Interviewer: The target is a PIG-L family deacetylase from the Patescibacteria group: MKYLFLLAHPDDEAVAAGGTIRLLANQGDEIIVVLATSPEEKTRITEFKKSCEILGVRQFKLLKFKDGEINNKLVWGKLELQLIEQVEKYQPEAVITFDHSGWYFHLDHVGVSIAALRAVQRAKYKTQALLFILFHPPGIKIKWPYVYQKKLPVTHAVNIKNVLKQKTAAIKAHKSQYFGFLPSMLLGRMSKEYFQLVLATRKGKKWFNKSEIFKKL

The starting minibinder is: GAEIYEAATLILEEIQKILKKKDEKKYEKNKDSFEKAKELIEELFKKGQYEILKEWAELLLDILEFLVEKYGDEGDEEVKKRIKKIKKLM

Computed backbone of the complex, before any changes:
């Protein structure tokens, strides 16, 4: 199956879904990562390529928005048009992106989530499923202001224990980002990754009801 | 579980000490992030998630060792001794 991950910055692929990506690649799925931003530093691009190699990402693309630029609805419209282009180009069976909270209201994550949802709905190519990656750490009480005020329902979990070493190696490839936001790197090193199946065709629903990797909750 | 919680806490403190001494601007920029990381470590310990807390301590230790190599510290032997002591808790 072909998966298109629509994410924001170099390191999101490792932190958000590195375990899931590695497991899908292990079973022969085709993984494509599109980042909305392109960093100015070549070091970040090199680190991202190394992370993709570790995770088994087949293809990647960095769009031309700057870090922090995806922070208002005017830019989200421009991003939506480019994400439509990516969906039509790659023709994925499934699209995966951030939930609408952007995890902790990171505006680039929020913007990518909204634009990706709209791109899946508006592209001429009909994607079979859209999933959100959730920032829902079970059993952990988060006291931070403006962490998503209403949690989206978790529909699927992926047990990543068997690939946690590969996820960690991909996270560690991003050495320049060790101080970007340490809590996200820690939360990225959990035993499971959590998803919401947001939109699906009848065929897409059947796939995710039967998936050995995406365990329906 | 108490030993791994102590290890994670001590590693996070050492990371902050090195940054405060060698790159105060980066320390101040990330001060809130370190406080939030401490809260997560405490919460994970309260929930009894010791296997995950060990994974976090290992990641933090790799970050600490990266900083020791990157910045070079006049007290390298003292920091090295503290790391050795911390590893015994893990």
């Amino acid at each position: 199956m072909k998966y298109l991950f629509l994410l924001a910055h170099p390191d999101d692929e490792a932190v958000a879904a590195g375990g899931t990506i590695r497991l899908l690649a292990n079973q022969g799925d085709e993984i494509i990562v599109v980042l909305a931003t392109s960093p100015e530093e070549k070091t970040r691009i090199t680190e991202f390529k190394k992370s993709c190699e570790i995770l088994g990402v087949r293809q990647f693309k960095l769009l031309k928005f700057k870090d922090g630029e995806i922070n208002n609805k005017l830019v989200w419209g421009k991003l939506e048009l480019q994400l439509i282009e990516q969906v039509e180009k790659y023709q994925p069976e499934a699209v995966i992106t951030f939930d609408h909270s952007g995890w902790y209201f990171h505006l680039d994550h929020v913007g990518v989530s909204i634009a990706a949802l709209r791109a899946v709905q508006r592209a001429k190519y009909k994607t079979q499923a859209l999933l959100f990656i959730l920032f829902h750490p079970p059993g952990i009480k988060i006291k931070w202001p403006y962490v998503y005020q209403k949690k989206l329902p978790v529909t699927h979990a992926v047990n990543i224990k068997n690939v946690l070493k590969q996820k960690t190696a991909a996270i560690k490839a991003h050495k320049s980002q060790y101080f970007g936001f340490l809590p996200s790197m820690l939360l990225g090193r959990m035993s499971k990754e959590y998803f919401q199946l947001v939109l699906a065709t009848r065929k897409g629903k059947k796939w995710f009801n039967k998936s050995e990797i995406f365990k329906k909750l | 579980g108490a030993e791994i919680y102590e290890a994670a806490t001590l590693i996070l403190e050492e990371i902050q000490k090195i940054l405060k001494k060698k790159d105060e601007k980066k320390y101040e920029k990330n001060k809130d992030s370190f406080e939030k990381a401490k809260e997560l470590i405490e919460e994970l310990f309260k929930k009894g998630q010791y296997e995950i807390l060990k994974e976090w301590a290992e990641l933090l230790l790799d970050i600490l060792e990266f900083l020791v190599e990157k910045y070079g510290d006049e007290g390298d032997e003292e920091v090295k001794k503290r790391i050795k002591k911390i590893k015994k808790l893990m």

Designer: All structures and outcomes here are predicted rather than measured, and real binding may differ.

Interviewer: Binder Leu19 touches target Phe179, Ala37 touches target Leu182, and Glu43 meets target Ile140 and Lys141. Is the Leu19Val, Ala37Val, Glu43Tyr mutant a weaker or stronger partner?

Designer: Far weaker, by prediction. No reliable bound arrangement emerges, so contacts cannot tell us which mutation is responsible.

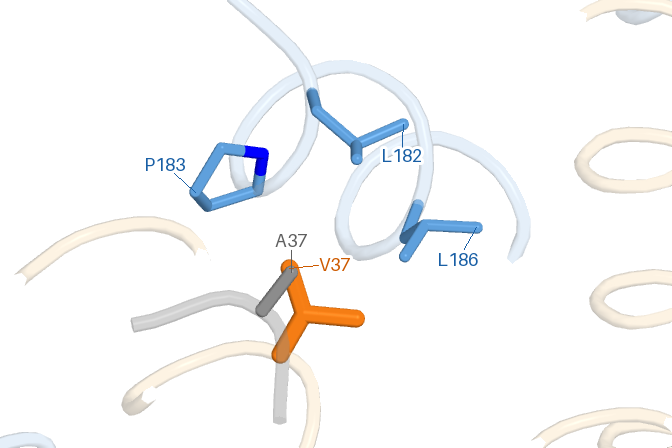
Ala37Val is shown with the old side chain gray, the new one orange, and target Leu182, Pro183 and Leu186 blue. Throughout, dashed lines are the polar contacts of just the one model drawn; the text goes by what most predictions agree on, which may be fewer bonds.

Interviewer: Binder Ile15 and Ile63 both touch target Phe179, and Ile63 also meets target Tyr178. Does Ile15Asn with Ile63Thr impair binding?

Designer: Yes, predicted binding is impaired. Both replacements keep those neighbors, but polar side chains probably suit the aromatic rings less well.

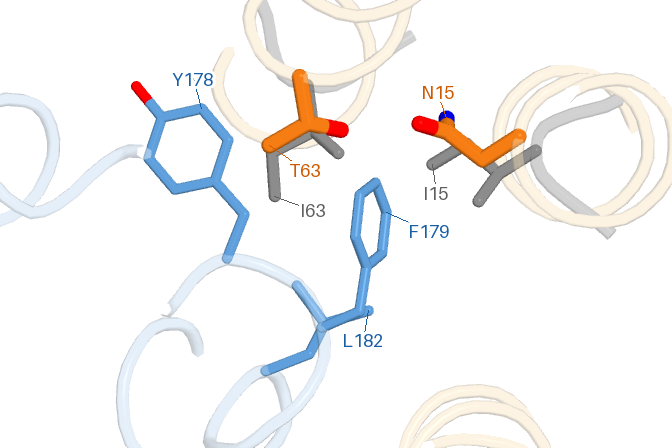
Ile63Thr and Ile15Asn appear with target Tyr178, Phe179 and Leu182.

Interviewer: Lys36Arg, Ala37Trp and Phe66Tyr change residues touching target Trp144 and Phe181, Leu182, and Lys175 and Tyr178, respectively. True or false: this mutant binds less well.

Designer: True, far less well in the model, with no dependable placement. Tryptophan may be too bulky at 37, though it isn't tested alone.

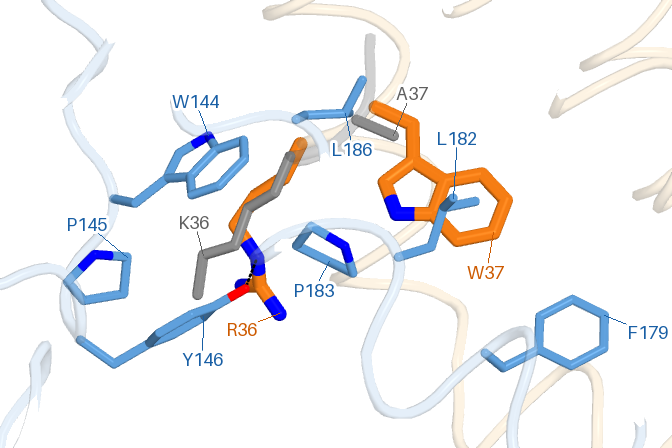
Lys36Arg and Ala37Trp appear with target Trp144, Leu182 and Pro183.

Interviewer: Binder Leu67 rests against target Phe179. Is Leu67Ala a weaker or stronger partner?

Designer: Stronger, the prediction suggests, making it the best design so far. Ala67 still touches that ring, while binder Ser33 gains a hydrogen bond to the target's Phe179 backbone and joins binder Asn30 against target Gly180. The smaller side chain may let this stretch settle closer.

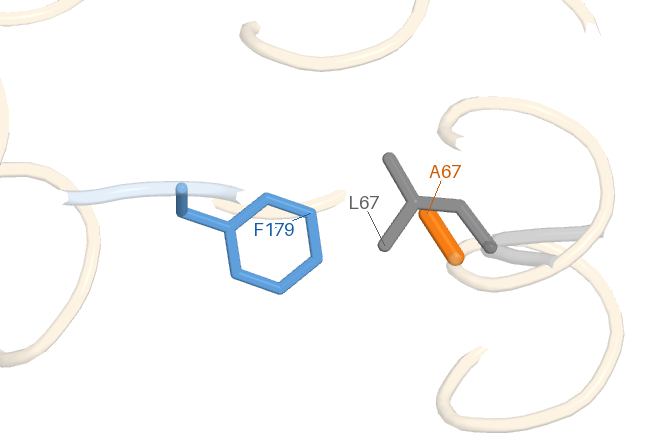
Leu67Ala appears with target Phe179.

Interviewer: Binder Leu59 contacts target Lys172, Met185 and Arg189, while binder Phe66 contacts target Lys175, Tyr178 and Phe179. Does adding Leu59His and Phe66Tyr impair binding?

Designer: Yes, modelled binding suffers. His59 hydrogen-bonds to target Arg189, but each position loses its lysine contact. The less polar originals may fit better along the lysines' hydrocarbon stems.

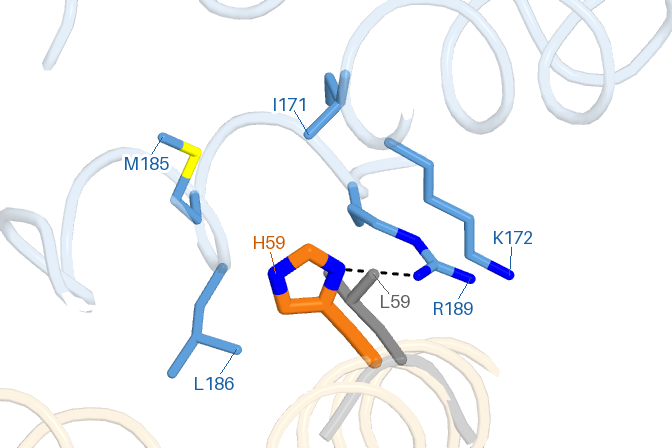
Leu59His appears with target Lys172, Met185 and Arg189.

Interviewer: Binder Ser33 hydrogen-bonds to the target backbone at Phe179 and Leu182, and binder Glu55 forms a salt bridge with target Arg189. True or false: Ser33Val with Glu55Asp weakens binding.

Designer: True, and the predicted loss is large. Val33 touches target Leu182 and Pro183 but has no hydroxyl for hydrogen bonding, and Asp55 trades the salt bridge for a backbone hydrogen bond. Either change could contribute.

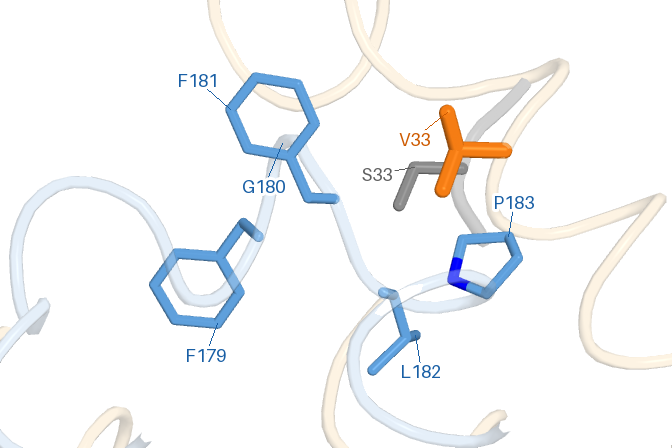
Ser33Val appears with target Phe179, Gly180, Leu182 and Pro183.

Interviewer: Binder Ala37 grazes target Leu182, Pro183 and Leu186. Binder Leu40 contacts target Ile142, Trp144, Pro183 and Leu187, and binder Leu59 lies against target Lys172, Met185 and Arg189. Do Ala37Leu, Leu40Ile and Leu59Asp make a weaker or stronger partner?

Designer: Much weaker in the prediction, which finds no convincing complex. Crowding, altered branching and a partly buried charge are all possible causes.

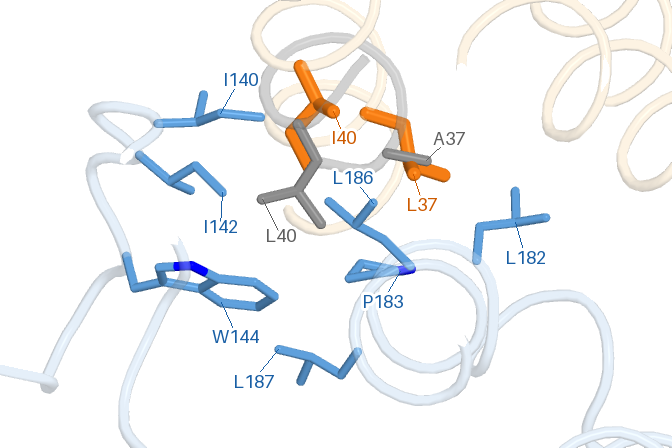
Leu40Ile and Ala37Leu appear with target Trp144, Leu182, Pro183 and Leu187.

Interviewer: Binder Ile63 sits against target Tyr178, Phe179 and Met185. Does Ile63Tyr impair binding?

Designer: Yes, binding is expected to weaken. Tyr63 touches target Tyr178 and Leu182, and binder Ser33 loses its bond to target Phe179. The larger ring probably shifts that segment.

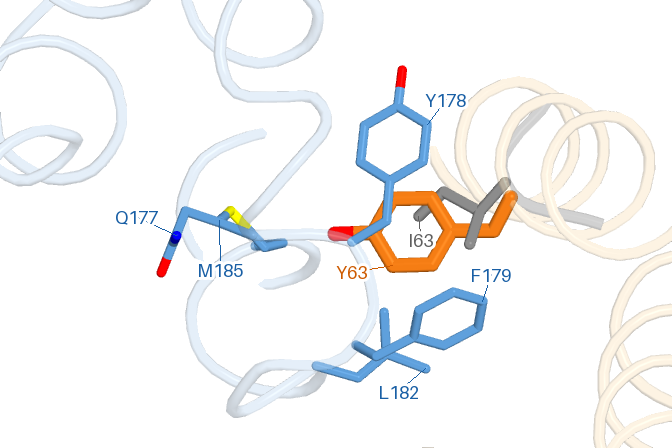
Ile63Tyr appears with target Tyr178, Phe179, Leu182 and Met185.

Interviewer: Binder Lys47 hardly reaches target Gly139, and binder Glu55 pairs with target Arg189. True or false: with Lys47Ser and Glu55Asn, binding falls below the best design so far.

Designer: False; it is predicted to bind better, and both mutations stay. Ser47 rests against target Gly139, and binder Gln49 gains a hydrogen bond to the target's Pro138 backbone. Asn55 still contacts target Arg189, now with a backbone hydrogen bond. These gains may outweigh the lost salt bridge.

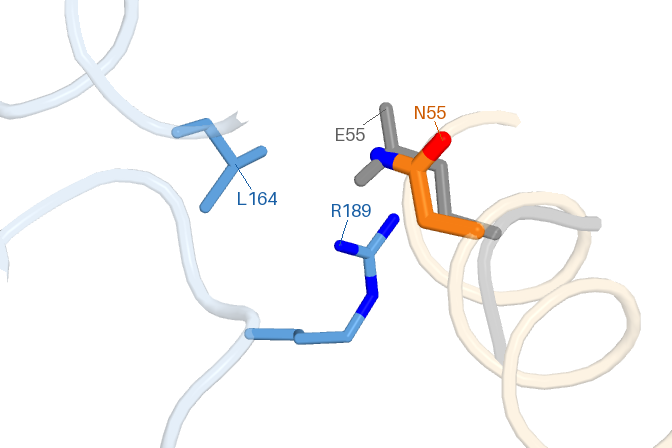
Glu55Asn appears with target Leu164 and Arg189.

Interviewer: Binder Leu40 still touches target Ile142, Trp144, Pro183 and Leu187. Is Leu40Ile alone weaker or stronger?

Designer: Far weaker, as modelled. Ile40 loses target Ile142, and binder Trp56 loses target Ile140 and Met190. The two side chains are equally large and similarly oily, so shape seems to matter.

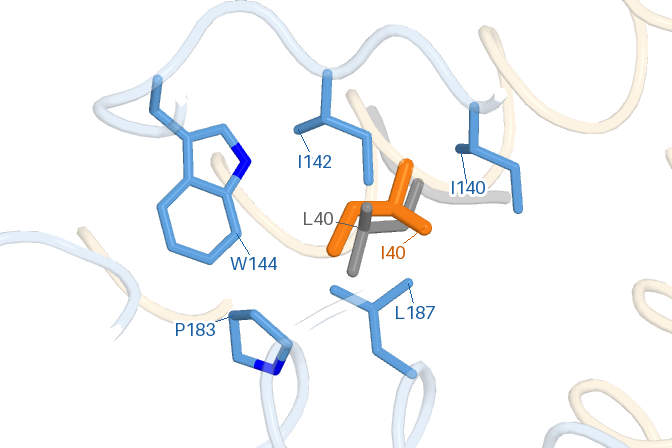
Leu40Ile appears with target Ile142, Trp144, Pro183 and Leu187.

Interviewer: Binder Asn30 touches target Phe179 and Gly180, Ser33 hydrogen-bonds to that stretch's backbone, and Ser47 meets target Gly139. Do Asn30Gly, Ser33Asp and Ser47Ala impair binding?

Designer: Yes, predicted binding drops sharply. Gly30 and Ala47 only brush the target, and Asp33 touches target Pro183 without serine's hydrogen bonds. Looser contact with both target loops is a plausible cause.

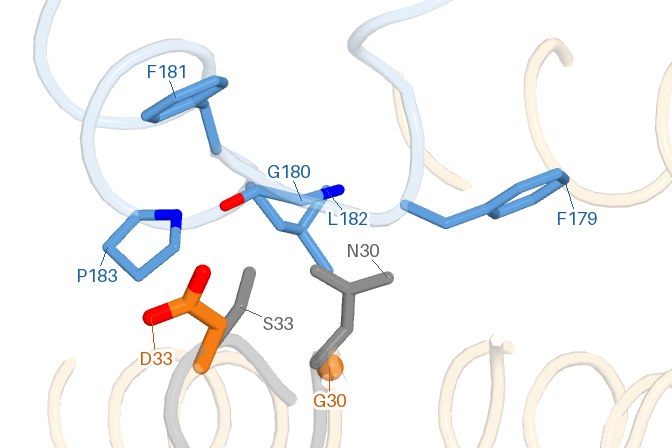
Ser33Asp and Asn30Gly appear with target Phe179, Gly180 and Pro183.

Interviewer: Ser33Thr changes that same serine, Glu43Ala trims a neighbor of target Ile140 and Lys141, and Leu60Tyr enlarges a neighbor of target Leu186. True or false: together they weaken binding.

Designer: True, severely so in the prediction. With no trustworthy bound structure, the cause remains open.

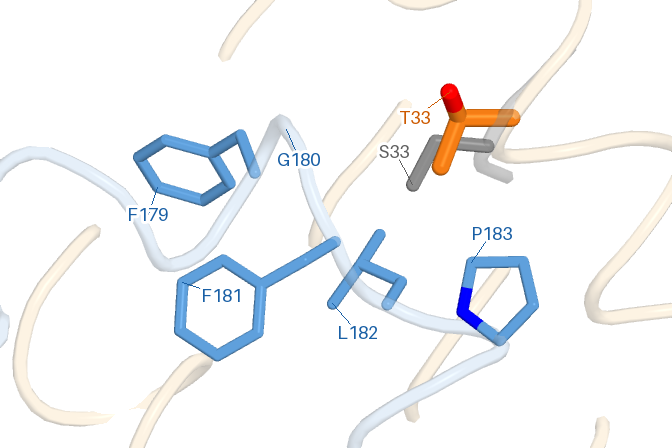
Ser33Thr appears with target Phe179, Gly180 and Leu182.

Interviewer: Binder Leu44 touches target Ile140, Ile52 touches target Met190, and Trp56 touches both, plus target Leu186 and Leu187. Is the Leu44Val, Ile52Phe, Trp56Met mutant weaker or stronger?

Designer: Stronger, by prediction, so all three carry forward. Phe52 spans target Pro137, Ile140, Leu187, Arg189 and Met190. Val44 keeps its contact, while Met56 retains only target Leu186. Moving the aromatic ring from 56 to 52 may fill this largely hydrophobic patch better, though no mutation earns the credit alone.

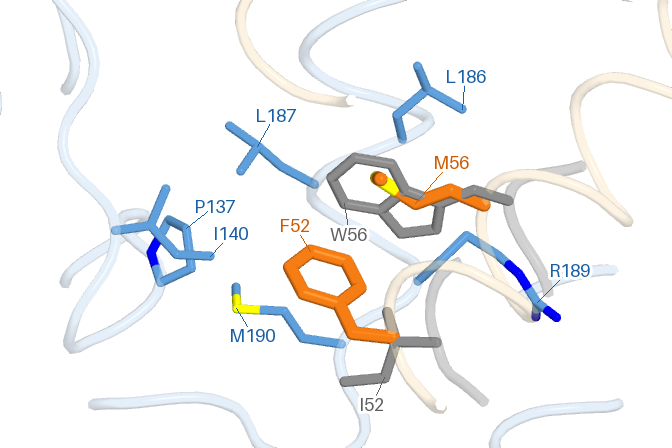
Ile52Phe and Trp56Met appear with target Pro137, Ile140, Leu186, Leu187 and Met190.

Interviewer: Binder Leu40 now touches target Leu186 and Leu187, Glu51 pairs with target Lys161, and Phe66 covers target Lys175, Tyr178 and Phe179. Do Leu40Lys, Glu51Gln and Phe66Leu impair binding?

Designer: Yes, computed binding declines. Lys40 hydrogen-bonds to the target's Lys143 backbone, but Gln51 makes no lasting contact and Leu66 keeps only target Tyr178. The new bond apparently cannot repay the lost salt bridge and packing.

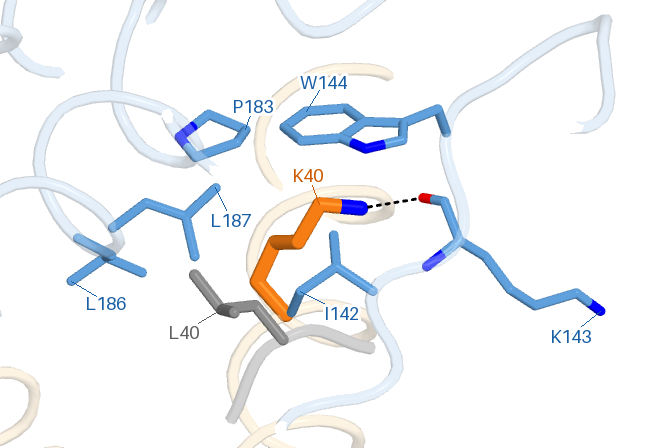
Leu40Lys appears with target Ile142, Lys143, Leu186 and Leu187.

Interviewer: Binder Met56 touches target Leu186, Glu58 pairs with target Arg189, and Leu60 touches target Leu182 and Leu186. True or false: the Met56Pro, Glu58Ala, Leu60Tyr mutant binds less well.

Designer: True, by a wide predicted margin. Tyr60 hydrogen-bonds to the target's Leu182 backbone, but the salt bridge disappears. Proline, although still touching the target, probably strains the binder's third helix.

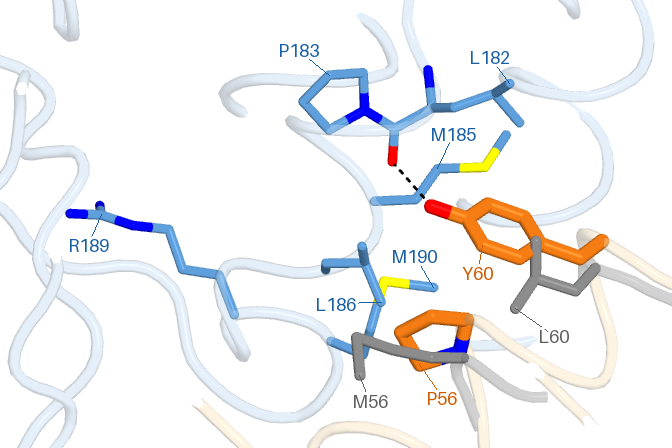
Leu60Tyr and Met56Pro appear with target Leu182, Met185, Leu186 and Met190.

Interviewer: Binder Phe52 spans the patch around target Ile140, Leu60 meets target Leu182 and Leu186, and Phe66 covers target Lys175, Tyr178 and Phe179. Do Phe52Met, Leu60Glu and Phe66Met make a weaker or stronger partner?

Designer: Much weaker, the model suggests. Met52 loses target Pro137 and Arg189, Met66 keeps only target Tyr178, and Glu60 puts a charge against target Leu186. Poorer hydrophobic packing likely contributes.

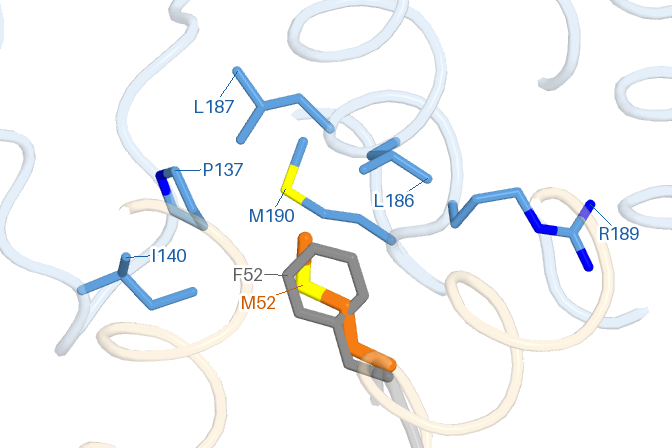
Phe52Met appears with target Pro137, Ile140, Leu187, Arg189 and Met190.

Interviewer: Which design is best overall?

Designer: The one carrying Leu44Val, Lys47Ser, Ile52Phe, Glu55Asn, Trp56Met and Leu67Ala. It has a confidently modelled interface and is predicted to bind far better than the start: GAEIYEAATLILEEIQKILKKKDEKKYEKNKDSFEKAKELIEEVFKSGQYEFLKNMAELLLDILEFAVEKYGDEGDEEVKKRIKKIKKLM

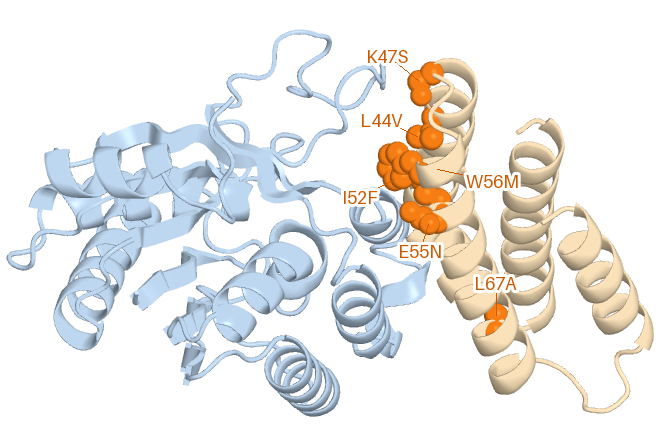
The final complex shows the target pale blue, the binder pale orange and the mutated side chains as orange spheres.

Interviewer: What does this target want from a binder?

Designer: The predictions favor enclosing target Phe179 with binder Ile15, Leu19, Phe34, Ile63, Phe66 and a small Ala67, while binder Asn30 and Ser33 hydrogen-bond to the nearby target backbone. They favor leucines at binder positions 40, 59 and 60 around target Leu186, and binder Phe52, alongside Val44 and Met56, bridging target Ile140 and Met190. At the edges, binder Ser47 and Asn55 are favored together, and binder Glu51, Glu58 and Asp62 pair with target Lys161, Arg189 and Lys172, respectively.

They disfavor isoleucine at binder position 40 and tyrosine at 63. Less certainly, since these changes come in combinations, they disfavor replacing Ser33 or Phe66, enlarging Ala37, putting proline at 56, and placing polar or charged side chains at 59 or 60.